Biochemist: The target is a DUF86 domain-containing protein from an unclassified Agreia, possibly just one domain of it. The binder is a nanobody, numbered sequentially along its chain.

The target's sequence: MTDEQRARFRAIDPDDARPAQLKVSVTAELVMHMQELVVDSAAIVEAGADVFLSDGGRLARHAADAIIIKFHELADRMPMEVQERHPDISWTDLRGMRNRLGHNYRQTDYRIVWTTLTKDLPAIAASVRGES

The starting nanobody: DVQLVESGGGLVQPGGSLRLSCAYSGSTHSILLIDWYRQAPGKERELVAGIIVFSHVGADSTNYADSVKGRFTISRDSAKNTVYLQMNSLKPEDTAVYYCNAGVDRGGGNYHYWGQGTQVTVSS

Backbone model:
Amino acid sequence: MTDEQRARFRAIDPDDARPAQLKVSVTAELVMHMQELVVDSAAIVEAGADVFLSDGGRLARHAADAIIIKFHELADRMPMEVQERHPDISWTDLRGMRNRLGHNYRQTDYRIVWTTLTKDLPAIAASVRGES
Amino acid sequence: DVQLVESGGGLVQPGGSLRLSCAYSGSTHSILLIDWYRQAPGKERELVAGIIVFSHVGADSTNYADSVKGRFTISRDSAKNTVYLQMNSLKPEDTAVYYCNAGVDRGGGNYHYWGQGTQVTVSS
């Protein structure tokens, strides 16, 4: 580990007395993580719906489930005032999707997961980007 | 529990059009998607068209079997709790009993509910 790598790992020192200046707001942290999940999905989306829905797409479907579950957990933590600024997002449906994927993988119609991954997640992440 | 009632089937000449309706009722807030399937005598039931009504942001997503793309259109009127299948340029091979199916989320499980079916006959 180089000195630069070590210094990077110590960028936030709890003794610095600058926690407010270095602290990303809860909302900004949630939004940044949502953006990262959309980026993580890029290889799945690029391979296309036919591959995703085929027998050969099983691992991609597992990865998509994990991405969507994590994304919905972030959305569930979004402050109410943020949710109110984005009434075109169904925050209730986001909460429901997390529970569905966590318990009933074999019963899931993956056309719904594909639509969530390719349409909903990017649209939601783009909509809330200004909140960070 | 979700109930589905199909209507609009009938006898039509090749090249003609029909519009099927699927009226849904009951626990409709839990519906994730509505599909049209068809089954010709002696054949397996096949997916024709689907509409995903569950979305976190706005509009419904649709999908079609290759054999009907460009000829059939699925749509939904949420105020009437009804999904439609507009069938144009009908062919004898479209002759089948058409069923609607709702995929429903109940308590974290996925359930499927079927209507009784409506007969479509395209006479050559």

Where is the site?

Structural biologist: On helices and adjoining loops toward the target's C-terminus, where hydrophobic and charged side chains mingle. Every structure and effect here is computed, not measured.

Biochemist: Is tighter or looser binding predicted after D35I+H56R+D105N?

Structural biologist: Much looser. Binder Asp35 and Asp105 give up salt bridges to target Arg111 and Arg100, and arginine replaces His56, which nestles against target Leu94 and Ile124. Any of these could hurt, but the variant has no reliable pose to inspect. The start remains the working design.

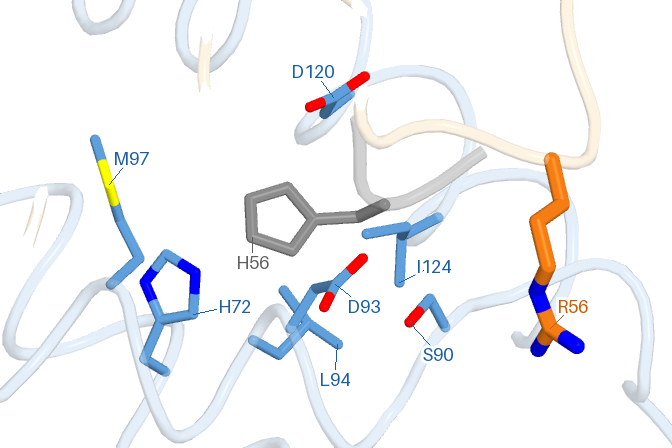
H56R overlaid on the earlier pose near target Leu94, Asp120 and Ile124, with the old side chain gray, the new one orange and target residues blue. Dashes in these pictures mark polar contacts in a single prediction; the text goes by what most predictions agree on, which may be fewer bonds.

Biochemist: Does the model say L32G favours binding or disfavours it?

Structural biologist: Disfavours it, strongly. Leu32 in CDR1 rests against target Arg100 and Ile112. Glycine leaves no side chain there, and the placement becomes uncertain, so that nonpolar contact probably helps anchor the nanobody. Leucine stays.

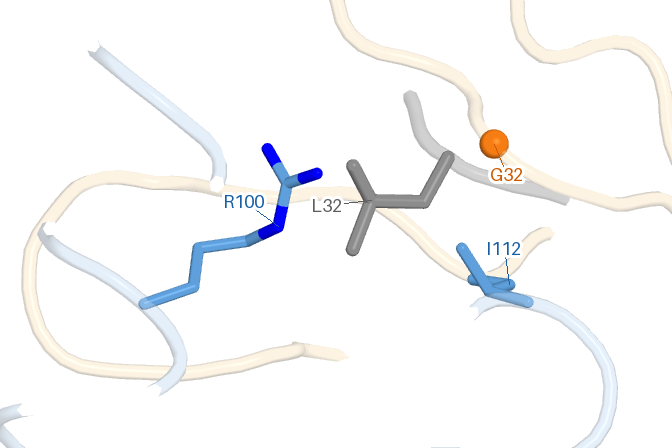
L32G beside target Arg100 and Ile112.

Biochemist: What's the predicted binding outcome of D35E+V57I+G109R?

Structural biologist: A reduction, so we keep none. The swaps lengthen binder Asp35, which pairs with target Arg111, enlarge Val57 against target Ile89 and Asp120, and add a charge where binder Gly109 grazes the target. Crowding is plausible, but no dependable pose shows it.

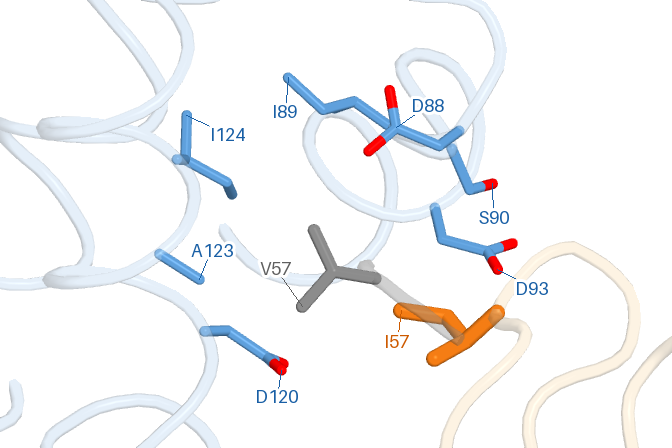
V57I overlaid on the earlier pose near target Ile89 and Asp120.

Biochemist: Should we expect tighter or looser binding after L33D+F54L+G109D?

Structural biologist: Far looser, and all are dropped. Binder Leu33 lies against target Asp109 and Ile112, an unwelcoming spot for an acid. Binder Phe54 loses the ring that covers target Asp93 and Met97, and the CDR3 glycine gains a charge. With the docking unresolved, the cause stays open.

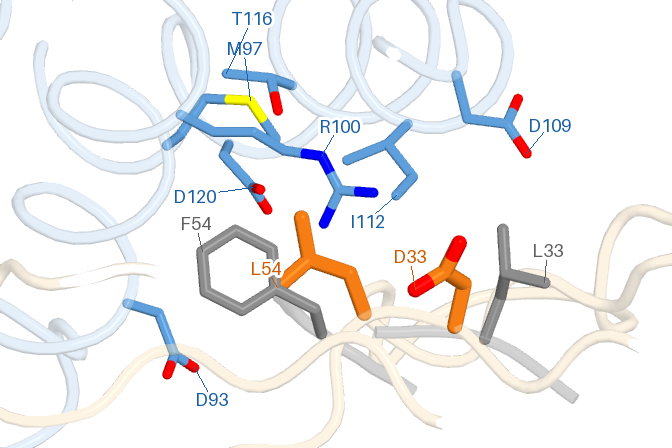
F54L and L33D with target Asp93, Met97, Asp109 and Ile112.

Biochemist: Does D105Q+N110S favour predicted binding or disfavour it?

Structural biologist: Disfavours it. Glutamine cannot supply binder Asp105's salt bridge to target Arg100, and serine may be too short to copy binder Asn110's contacts with target Gln107. No clear pose emerges, and the working design stands.

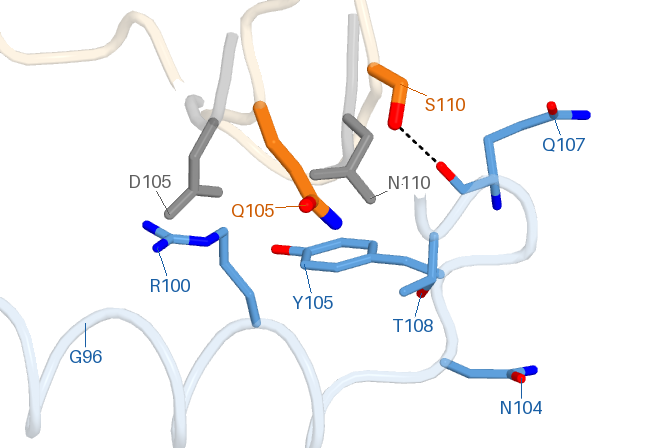
N110S and D105Q near target Arg100 and Gln107.

Biochemist: What's the modelled outcome of L33M+S55A?

Structural biologist: A reduction in binding, so neither is kept. Alanine lacks the hydroxyl with which binder Ser55 bonds to target Asp120, and flexible methionine may fit target Ile112 less snugly than Leu33. Both are inferences, as the variant's position is uncertain.

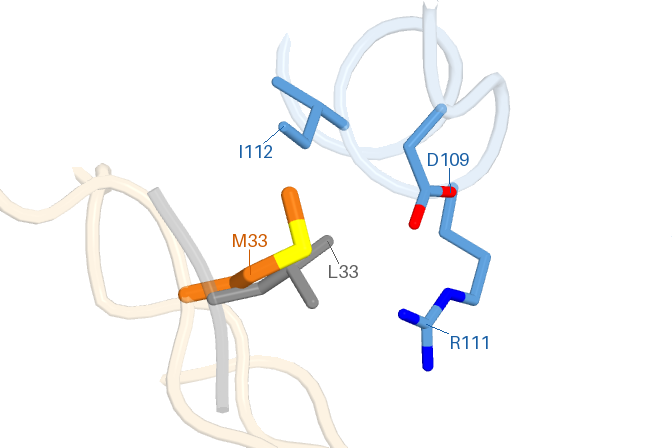
L33M beside target Asp109, Arg111 and Ile112.

Biochemist: Tighter or looser in the prediction after L32W+G108R+N110H?

Structural biologist: Much looser, and we discard the set. Tryptophan may overfill Leu32's place by target Ile112. The other swaps add bulk where binder Gly108 and Asn110 hydrogen-bond to target Asn104 and Gln107. The model cannot settle on an arrangement.

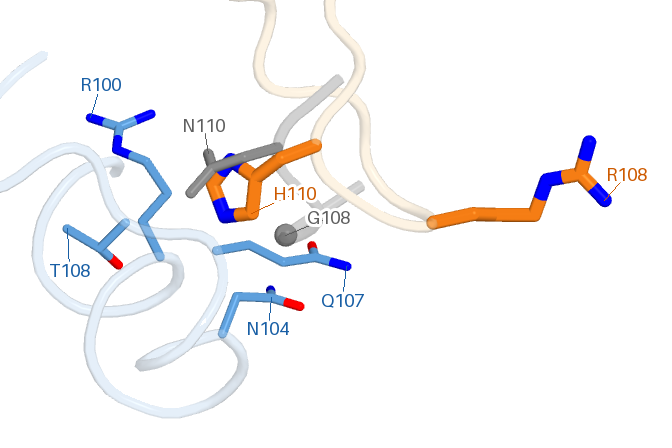
N110H and G108R overlaid on the earlier pose near target Asn104 and Gln107.

Biochemist: Is G108Y alone expected to favour binding or disfavour it?

Structural biologist: Disfavour it. Binder Gly108 makes a backbone hydrogen bond to target Asn104, and with tyrosine the pose is no longer trustworthy. Perhaps CDR3 needs glycine's small size or flexibility to approach so closely. Glycine stays.

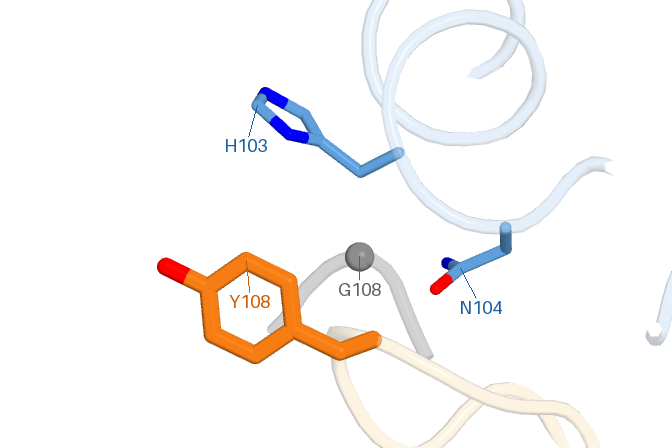
G108Y near target His103 and Asn104.

Biochemist: What's the computed binding outcome of G58K+G108N?

Structural biologist: A reduction, again without a firm pose. Binder Gly58 only brushes target Lys119, but a lysine there could be repelled. Asparagine at 108 might disturb the approach to target Asn104, as suggested for tyrosine. We still hold the starting design.

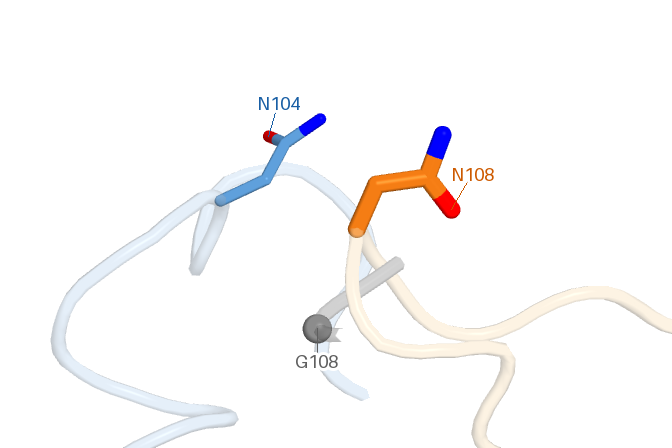
G108N beside target Asn104.

Biochemist: Is binding modelled as tighter or looser after I52V+H56L+G109I?

Structural biologist: Much tighter, and this becomes the working design. In CDR2, Leu56 loses histidine's side-chain hydrogen bonds to target His72 and Asp120. It keeps the backbone bonds to Ser90 and Asp120 and the packing against Asp93, Leu94, Asp120 and Ile124, a partly greasy pocket that may suit leucine better. Binder Val52 adds target Thr115 to its contacts with Arg111 and Ile112, while binder Ile109 only skims target Gln107.

Nearby, binder Phe54 reaches target Ile112, Ser61 bonds to target Thr115, Asp60 replaces Ala59 in bonding to target Lys119, and Val57 leaves target Ile89. No single swap can be credited.

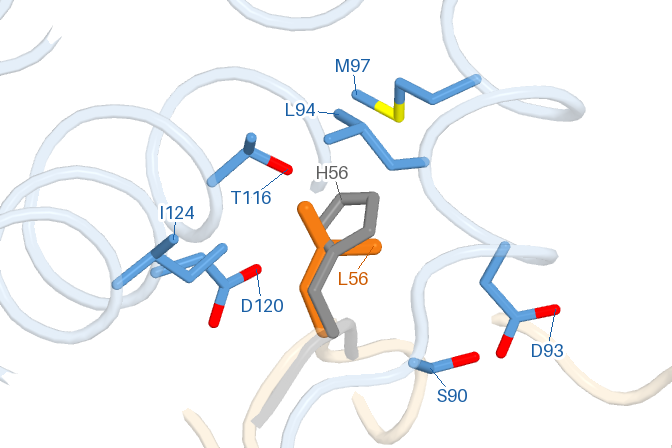
H56L among target Ser90, Asp93, Leu94, Asp120 and Ile124.

Biochemist: Does I109N favour or disfavour binding in the model?

Structural biologist: Neither, it seems. Either side chain makes only glancing contact with target Gln107, so the previous gain probably doesn't depend on isoleucine specifically. The working design keeps Ile109.

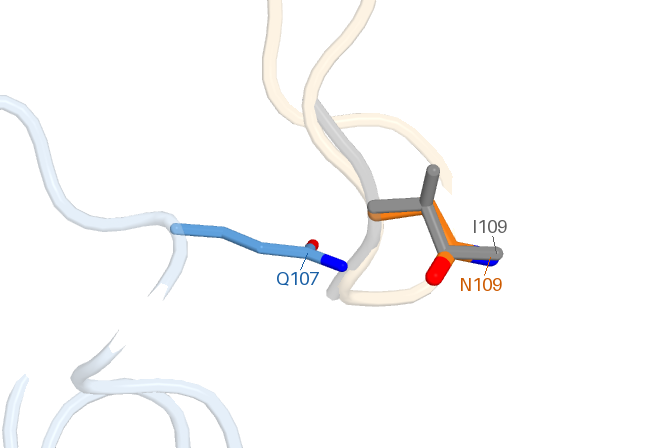
I109N beside target Gln107.

Biochemist: What's the expected binding outcome of L32M+D35F+A59Y?

Structural biologist: A large reduction, so none carries forward. Phenylalanine removes binder Asp35's salt bridge to target Arg111, methionine alters Leu32's fit against target Ile112, and tyrosine adds bulk where Ala59 grazes target Thr115 and Lys119. There is no credible pose to tell these apart.

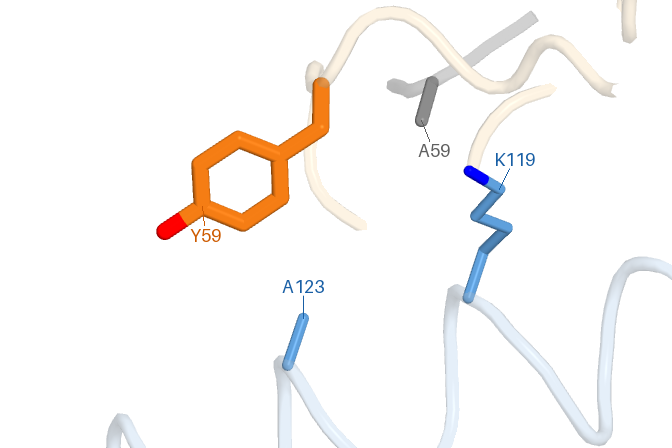
A59Y near target Lys119 and Ala123.

Biochemist: Tighter or looser predicted binding after N110E?

Structural biologist: Tighter, and Glu110 joins the working design. This CDR3 residue moves its hydrogen bond from the backbone of target Gln107 to that of target Asp109. Binder Phe54 also gains target Arg100, while Ser61 loses its bond to target Thr115. Glutamate's reach may help, but it puts two acids close together, so the contacts don't fully explain the gain.

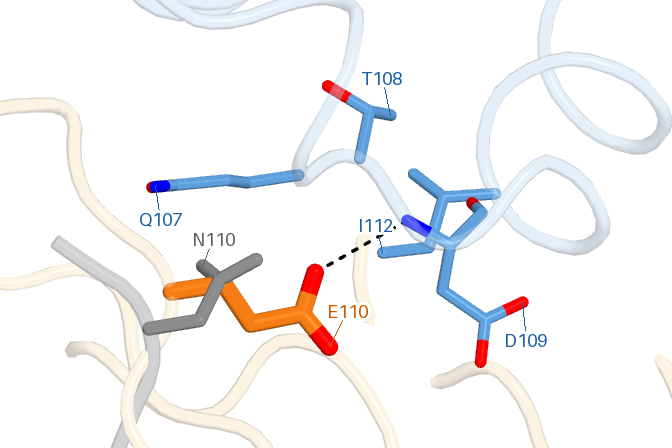
N110E near target Gln107, Thr108 and Asp109.

Biochemist: Is L32A+V57L predicted to favour binding or disfavour it?

Structural biologist: Disfavour it, heavily, so both are dropped. Binder Ala32 loses target Arg100 and scarcely reaches Ile112, echoing the glycine step. Binder Leu57 keeps target Ala123 but trades Asp120 for Ile89 and Ile124. Target Arg100 also loses binder Phe54, though it gains a salt bridge from Glu110. I suspect the shrinkage at 32, but this step doesn't isolate it.

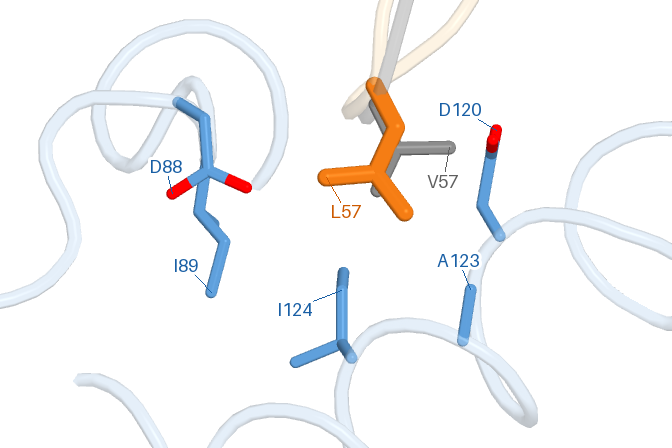
V57L among target Ile89, Asp120, Ala123 and Ile124.

Biochemist: What's the modelled binding outcome of G103K+H112N?

Structural biologist: An improvement, and both are kept. Binder Gly103 has no lasting contact, whereas Lys103 lies against target Asp109 and forms a salt bridge, despite target Arg111 nearby. Binder Glu110 is no longer close to that acid's charge and now meets target Thr108, while Leu33 gains target Arg111. Binder residue 112 makes no steady contact either way, so lysine is the likelier cause, though it isn't tested alone.

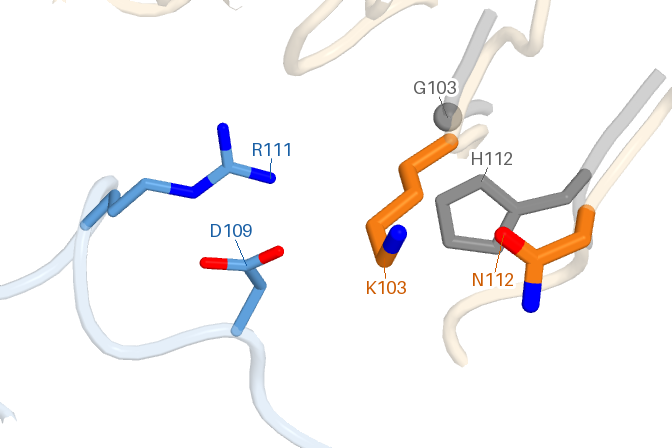
G103K and H112N with target Asp109 and Arg111.

Biochemist: Which design comes out best?

Structural biologist: The one carrying I52V+H56L+G103K+G109I+N110E+H112N. It has a confidently modelled interface and is predicted to bind far better than the start.

Its sequence: DVQLVESGGGLVQPGGSLRLSCAYSGSTHSILLIDWYRQAPGKERELVAGIVVFSLVGADSTNYADSVKGRFTISRDSAKNTVYLQMNSLKPEDTAVYYCNAKVDRGGIEYNYWGQGTQVTVSS

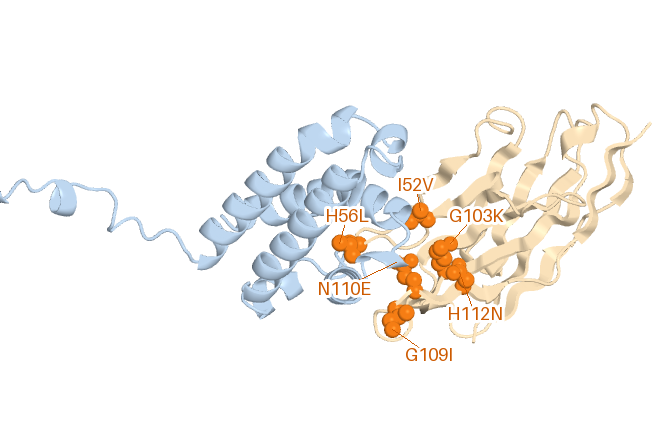
The whole final complex, with the target pale blue, the binder pale orange and side chains that differ from the start as orange spheres.

Biochemist: So what does this target want from a binder?

Structural biologist: The predictions favour nonpolar cover for target Ile112, from binder Leu32, Leu33, Val52 and Phe54, with Leu56 against target Leu94 and Ile124. Around that, they favour complementary charges: binder Asp35 for target Arg111, Asp105 for target Arg100, and Lys103 for target Asp109. Binder Ser55 hydrogen-bonds to target Asp120, and Glu110 to the backbone of target Asp109.

Single swaps give the firmest evidence: keep binder Leu32 and Gly108, prefer glutamate to asparagine at 110, and expect some latitude at 109. Avoid stripping the side chain from 32 or adding bulk at 108. Removing the binder's paired acids or putting charge into its hydrophobic contacts also looks unfavourable, though those swaps appear only in combinations.